Student: How does a helical minibinder grip a site where aromatic side chains lie among charged and polar ones? The target is a DUF1801-containing protein from a mine drainage metagenome.

Target sequence: MAPRKSDGAPPKAAPDLEQVAEAMRETIRAVGPELRVEQKWGTPWYIGQDLVVAVGAFGHHVGVEFWRGTSLRDPSHLLEGTGKNLRHVKLRTVADATNPEMRALVREAIRLDLVEEKRVR

Starting binder: PDEDDVYELLEEIDEIIEKYGIEELKDELDNLMDHLKSMGASDEEMYEILKKYLKKVKKEAKKAAKKKKKQ

In silico complex, binder last:
Amino acid sequence: MAPRKSDGAPPKAAPDLEQVAEAMRETIRAVGPELRVEQKWGTPWYIGQDLVVAVGAFGHHVGVEFWRGTSLRDPSHLLEGTGKNLRHVKLRTVADATNPEMRALVREAIRLDLVEEKRVR
Amino acid sequence: PDEDDVYELLEEIDEIIEKYGIEELKDELDNLMDHLKSMGASDEEMYEILKKYLKKVKKEAKKAAKKKKKQ
């Protein structure tokens, strides 16, 4: 009789977070090619007139954080957070980063940046 | 740096902001802490970022103190 297979062993490696982060950066570049990138608070932020969205890899997910997150519509409940302004989405796969809803969130965040007053620069 | 080091740094930042009434930095600190929490920053990462923020807070406090002295 063969011994038990994979009992107590992890089934597979964690996803490649850099690949996920790069997919998200490509989504942002596609939607907002005019945005600049600056390091703020240890994370690259995409900036229009003000902060728009940040992408970073932490732990077992990629974080996508929206400066005006509380103003975004979120019918799929992607946004997390309890702050006054910031909301974030946790991505685990490339498919998460290329989700049409993610693209819609980025597009709306860029639109809000164009019409709202600056808060922090 | 560990949790206690981060906590002490936050207390120092809060005390300076309160003492000199630099309210815009209080809002910025709140956003910064939300950011660090949401991104899962380690104690080391939090400590380094907050050390840089403390430098900004001290710079603004010096401006506030100088302004009050002249008035």
């Amino acid at each position: 009789m063969a011994p038990r297979k994979s009992d107590g062993a992890p089934p597979k490696a964690a996803p490649d977070l850099e690949q996920v982060a790069e997919a998200m950066r490509e989504t942002i570049r596609a939607v907002g090619p005019e945005l600049r990138v600056e390091q703020k608070w240890g994370t690259p932020w995409y900036i229009g007139q003000d902060l728009v969205v940040a992408v970073g890899a932490f732990g077992h997910h990629v974080g996508v954080e929206f400066w005006r997150g509380t103003s975004l519509r979120d019918p799929s409940h992607l946004l997390e957070g309890t702050g006054k302004n910031l909301r974030h989405v946790k991505l685990r796969t490339v498919a998460d980063a290329t989700n049409p809803e993610m693209r819609a969130l980025v597009r709306e965040a860029i639109r809000l940046d164009l019409v709202e007053e600056k808060r922090v620069r | 740096p560990d949790e206690d080091d981060v906590y002490e740094l936050l207390e120092e930042i809060d005390e300076i902001i309160e003492k000199y009434g630099i309210e815009e930095l209080k809002d910025e600190l709140d956003n910064l802490m939300d950011h660090l929490k949401s991104m899962g920053a380690s104690d080391e990462e939090m400590y380094e970022i907050l050390k840089k923020y403390l430098k900004k807070v001290k710079k603004e406090a010096k401006k506030a103190a100088k302004k009050k002295k002249k008035q």

Tutor: It has to cover nonpolar surface while giving polar groups partners to replace displaced water. All structures here, and every verdict on binding, are computed rather than measured.

Student: How does p.His35Phe + p.Ser38Ala change affinity?

Tutor: It probably leaves it about unchanged, so the start remains the current lead. In binder helix 2, His35 hydrogen-bonds to target Thr43, Glu65 and the Trp41 backbone, and Ser38 to Glu65. The swaps lose those bonds, but Phe35 adds packing against target Trp45, Ala38 makes a backbone hydrogen bond to target His61, and binder Glu45 meets target Phe58. Gains and losses may cancel.

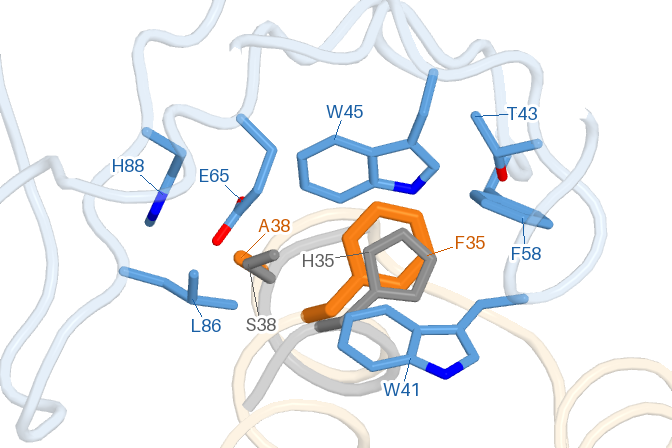
The p.His35Phe + p.Ser38Ala swaps, with old side chains gray, new ones orange, and target residues including Trp41, Trp45 and Glu65 blue. Dashes in these pictures mark polar contacts in a single prediction; some don't hold up in repeat predictions, and the text doesn't count them.

Student: Does p.Glu28Gly loosen the binder's hold?

Tutor: Yes, the predicted hold is reduced. Glu28 in helix 2 forms a salt bridge with target Lys40, whereas the variant cannot be placed reliably. Glycine removes the charge and may also weaken the helix.

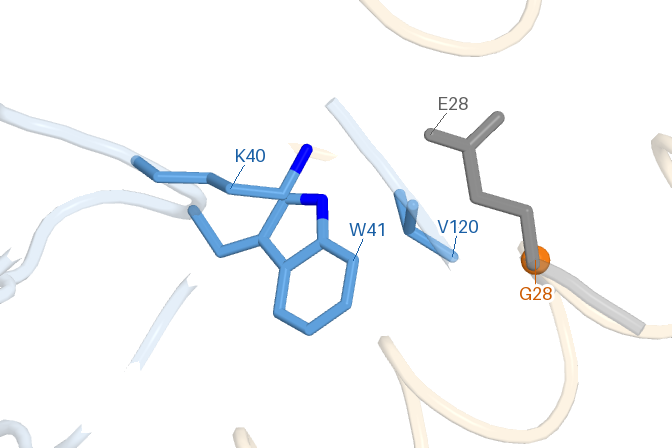
The p.Glu28Gly variant laid onto the earlier pose, beside target Lys40, Trp41 and Val120.

Student: Would you expect p.Leu32Phe to destabilise the complex?

Tutor: Yes, it is likely to be greatly destabilised. Leu32 in helix 2 rests against target Trp41, and with phenylalanine no dependable binding arrangement emerges. The rigid ring may not fit where leucine does.

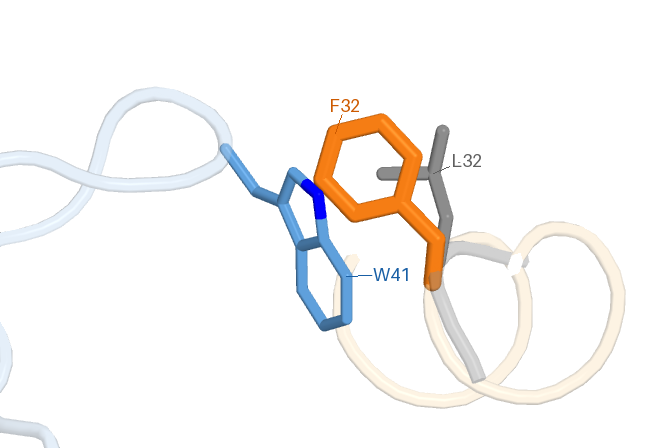
The p.Leu32Phe variant laid onto the earlier pose, beside target Trp41.

Student: Is the p.Leu32Tyr variant a stronger binder than the current lead?

Tutor: No, it is predicted to be far weaker. Leucine's contact with target Trp41 again gives way to an uncertain placement, suggesting that a hydroxyl does nothing to help the ring fit.

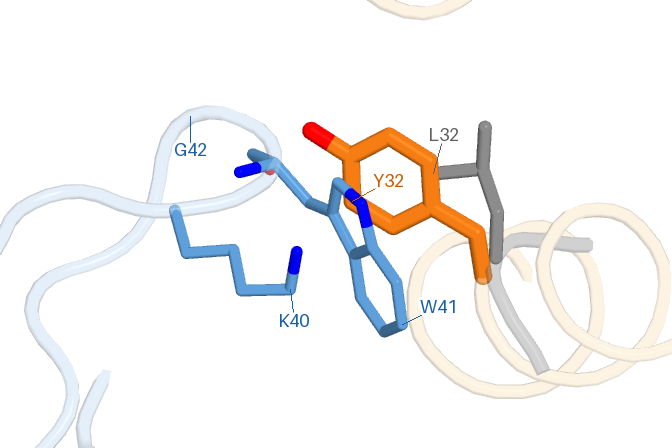
The p.Leu32Tyr variant laid onto the earlier pose, near target Lys40, Trp41 and Gly42.

Student: Does p.Ala41Met favour or disfavour binding?

Tutor: It favours predicted binding, and this variant becomes the current lead. Ala41, in a binder loop, has no lasting target contact, while Met41 reaches target Gly42. Glycine leaves its backbone accessible, and a long, flexible side chain can plausibly cover it.

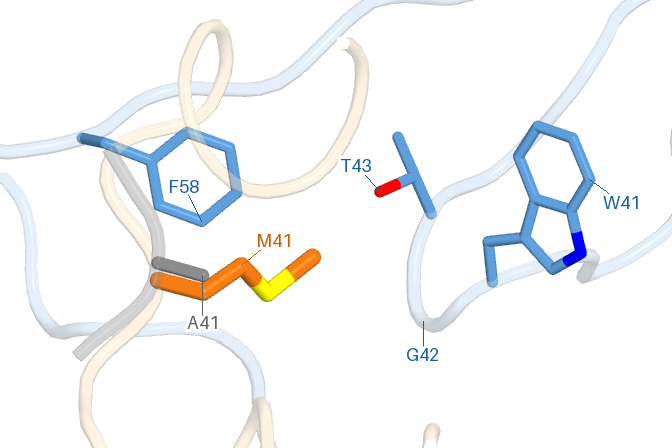
The p.Ala41Met swap, with target Trp41, Gly42, Thr43 and Phe58.

Student: What does p.Ser38Asn do to affinity?

Tutor: It probably raises it, and the swap is kept. In the current lead, Ser38 hydrogen-bonds to target Glu65 and His88. Asn38 retains the Glu65 bond and packing against His88, but loses the His88 bond. These contacts don't explain the gain.

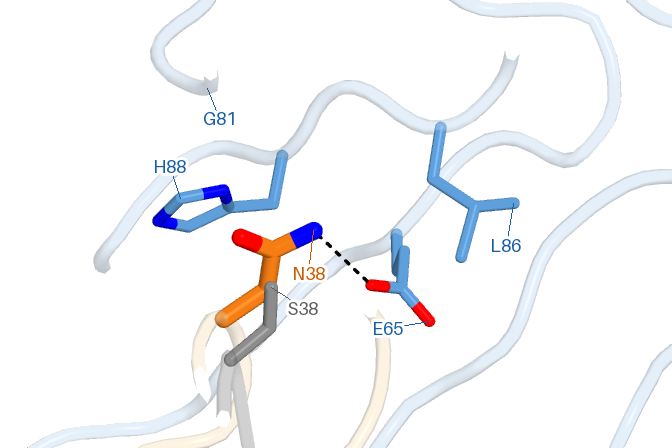
The p.Ser38Asn swap, with target Glu65, Leu86 and His88.

Student: Does p.Gly40Ile reduce the hold on the target?

Tutor: Yes, the modelled hold drops sharply. Gly40 in the binder loop grazes target Phe58; Ile40 finds no stable contact, and the binder sits differently. The loop may need a backbone shape that glycine allows and branched isoleucine resists.

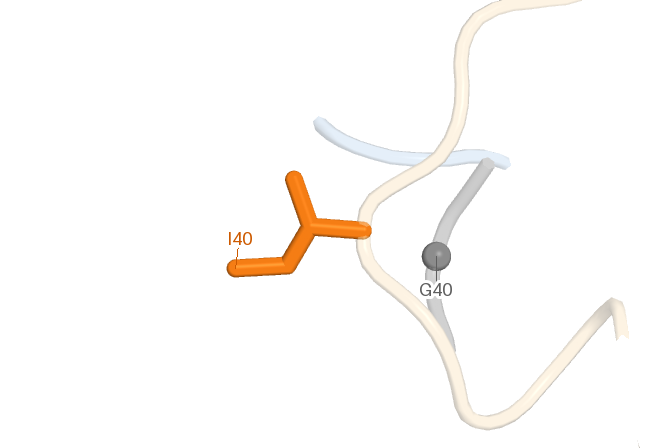
The p.Gly40Ile swap, with the old binder laid onto the new pose and no target residue near enough to draw.

Student: Would p.Asp27Glu + p.Asn31Asp + p.Leu36Met destabilise the complex?

Tutor: No, it is likely stabilised, and all three helix 2 swaps carry forward. Like Asn31, Asp31 touches target Trp41 and hydrogen-bonds to Asn85, but it trades packing against Trp67 for a salt bridge with Arg119. Glu27 newly brushes target Asn85, while neither residue at binder position 36 makes steady contact. The charge pair is a plausible cause, but no swap is tested alone.

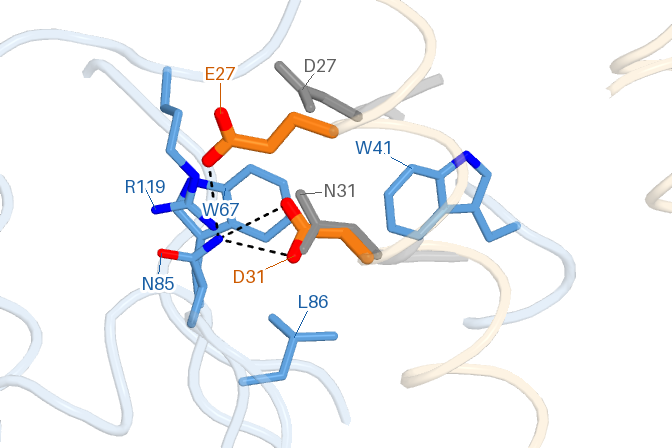
The p.Asp27Glu + p.Asn31Asp swaps, with target Trp41, Trp67, Asn85 and Arg119.

Student: Does the p.Asp34Glu variant bind more strongly than the current lead?

Tutor: No, it is expected to be weaker. Asp34 in helix 2 lies against target Leu86, while the longer Glu34 hydrogen-bonds to the backbone of target Thr82 and Gly83. Other contacts form too, but binder Met39 loses target Gly63 and Met41 loses target Phe58. That lost packing may outweigh the gains.

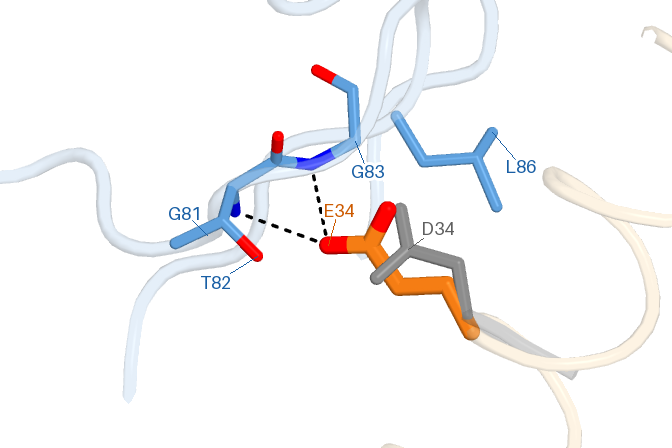
The p.Asp34Glu swap, with target Thr82, Gly83 and Leu86.

Student: Comment on whether p.Met41Gly favours binding.

Tutor: It disfavours predicted binding. Binder Met41 covers target Gly42 and Phe58, and glycine holds neither contact. As with alanine earlier, a small residue seems unable to reach this patch.

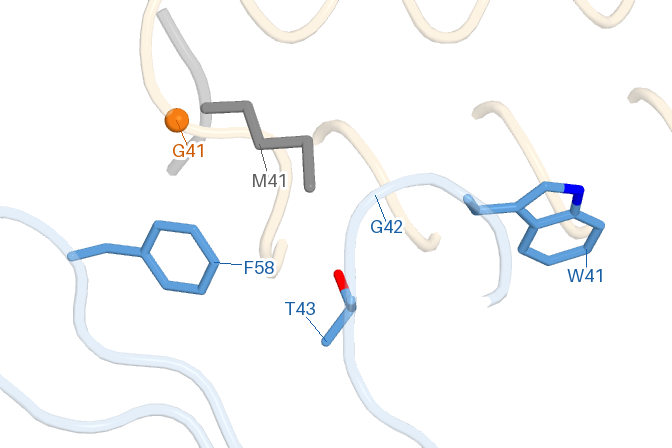
The p.Met41Gly swap, with target Gly42 and Phe58.

Student: How does p.Leu32Lys change affinity?

Tutor: It probably lowers it greatly. Lys32 still lies against target Trp41, as leucine does, so contact alone doesn't explain the drop. Partly burying a charge may be the cost.

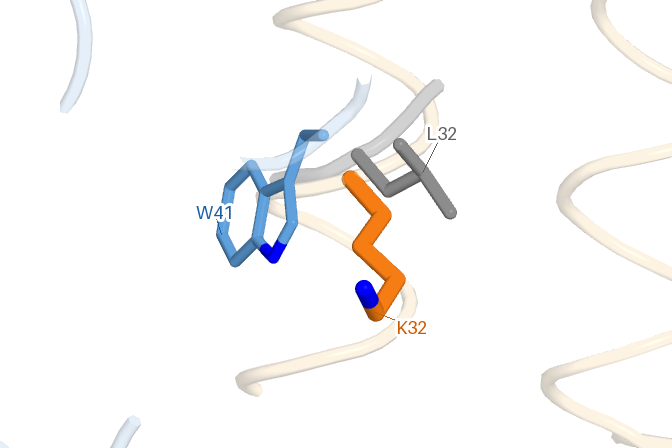
The p.Leu32Lys swap beside target Trp41.

Student: Does p.Asp34Lys weaken the binder's hold?

Tutor: Yes, the computed hold is reduced. Aspartate's packing against target Leu86 gives way to glancing contacts with Glu65, Thr82, Gly83 and Leu86. Longer side chains of either charge fare worse, so compactness may matter here.

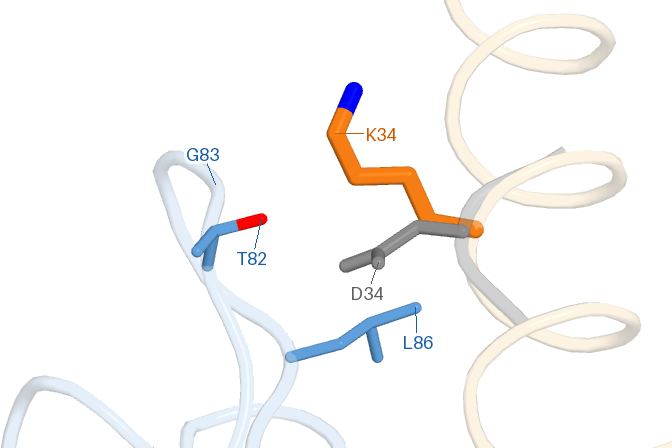
The p.Asp34Lys swap, with target Thr82, Gly83 and Leu86.

Student: Would you expect p.Leu32Tyr to destabilise the complex when made in the current lead?

Tutor: Yes, severe destabilisation is predicted. This time Tyr32 keeps leucine's contact with target Trp41, so the contacts offer no explanation. Leucine's size and nonpolar shape may simply fit better.

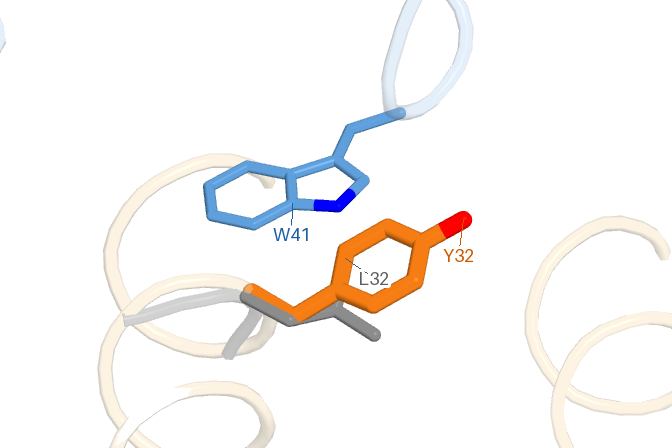
The p.Leu32Tyr swap beside target Trp41.

Student: Is the p.Ile49Met variant a stronger binder?

Tutor: No, it is modelled as weaker. Both side chains reach target Trp41 from helix 3, but binder His35 loses its packing against target Trp45, and Met41 loses target Gly42. The longer methionine may nudge neighbouring contacts apart.

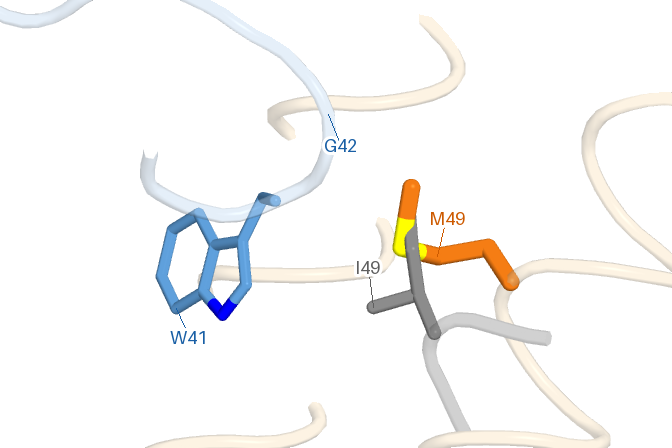
The p.Ile49Met swap, with target Trp41 and Gly42.

Student: Does p.Ile49Val + p.Lys56Glu favour or disfavour binding?

Tutor: It favours predicted binding, and both swaps are kept. The smaller Val49 preserves contact with target Trp41. Also in helix 3, Lys56 only skims target Arg121, whereas Glu56 forms a salt bridge with it, as binder Glu28 now does. Turning repulsion into attraction could explain the gain, though valine's share is unknown.

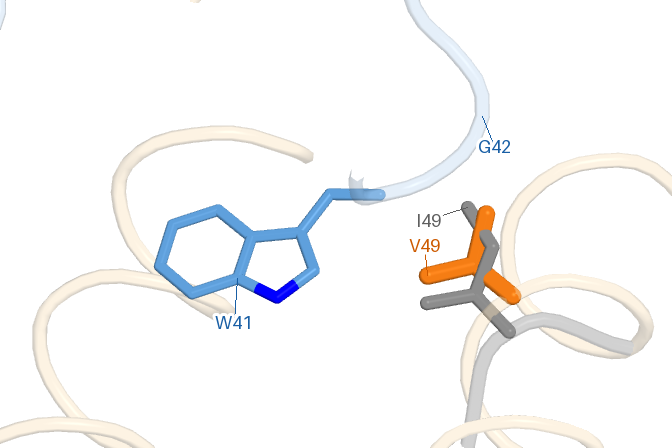
The p.Ile49Val swap, with target Trp41 and Gly42.

Student: How does p.Met39Val affect affinity?

Tutor: It probably lowers it, so the current lead stands. Met39 in helix 2 spreads across target Gly56, Phe58, Gly63 and Glu65. Val39 misses both glycines, and binder Glu56 loses its bridge to target Arg121. Valine seems too short to cover these strands, and it is also less suited to a helix.

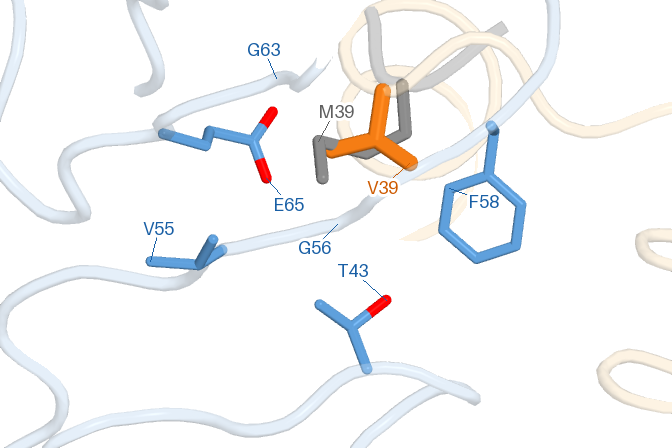
The p.Met39Val swap, with target Gly56, Phe58, Gly63 and Glu65.

Student: Which design is best overall?

Tutor: The one carrying p.Asp27Glu + p.Asn31Asp + p.Leu36Met + p.Ser38Asn + p.Ala41Met + p.Ile49Val + p.Lys56Glu. It is predicted to bind far better than the start, with a confidently modelled interface.

Its sequence: PDEDDVYELLEEIDEIIEKYGIEELKEELDDLMDHMKNMGMSDEEMYEVLKKYLKEVKKEAKKAAKKKKKQ

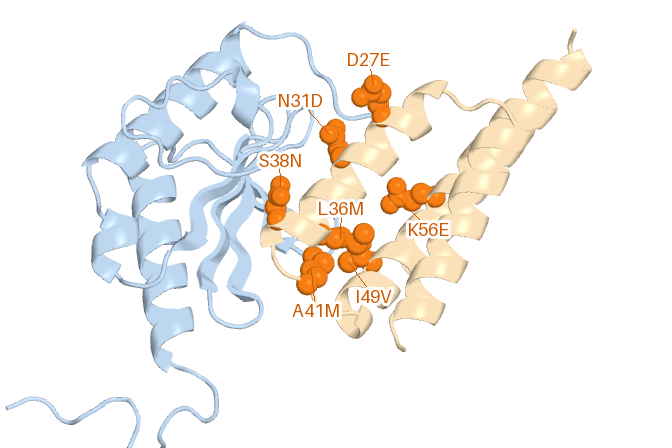
The whole final complex, with the target pale blue, the binder pale orange, and side chains that differ from the start as orange spheres.

Student: What does this target want from a binder?

Tutor: The predictions favour compact, nonpolar side chains against target Trp41: leucine at binder position 32, and valine or isoleucine at 49. They favour long methionines at 39 and 41 to cover target Phe58 and the nearby glycines.

Acidic binder residues appear to suit the target's arginines, with Asp31 facing Arg119, and Glu28, Glu56 and Glu60 facing Arg121, although the new charges arrive only in combined swaps. Binder His35 and Asn38 supply hydrogen bonds to target Glu65, though phenylalanine and alanine together do about as well as the starting pair. A short aspartate at 34 suits target Leu86.

Above all, the predictions argue against aromatic rings or lysine at binder position 32, and isoleucine in place of loop Gly40. They also disfavour longer side chains at 34 and 49, shorter ones at 39 and 41, and glycine at 28.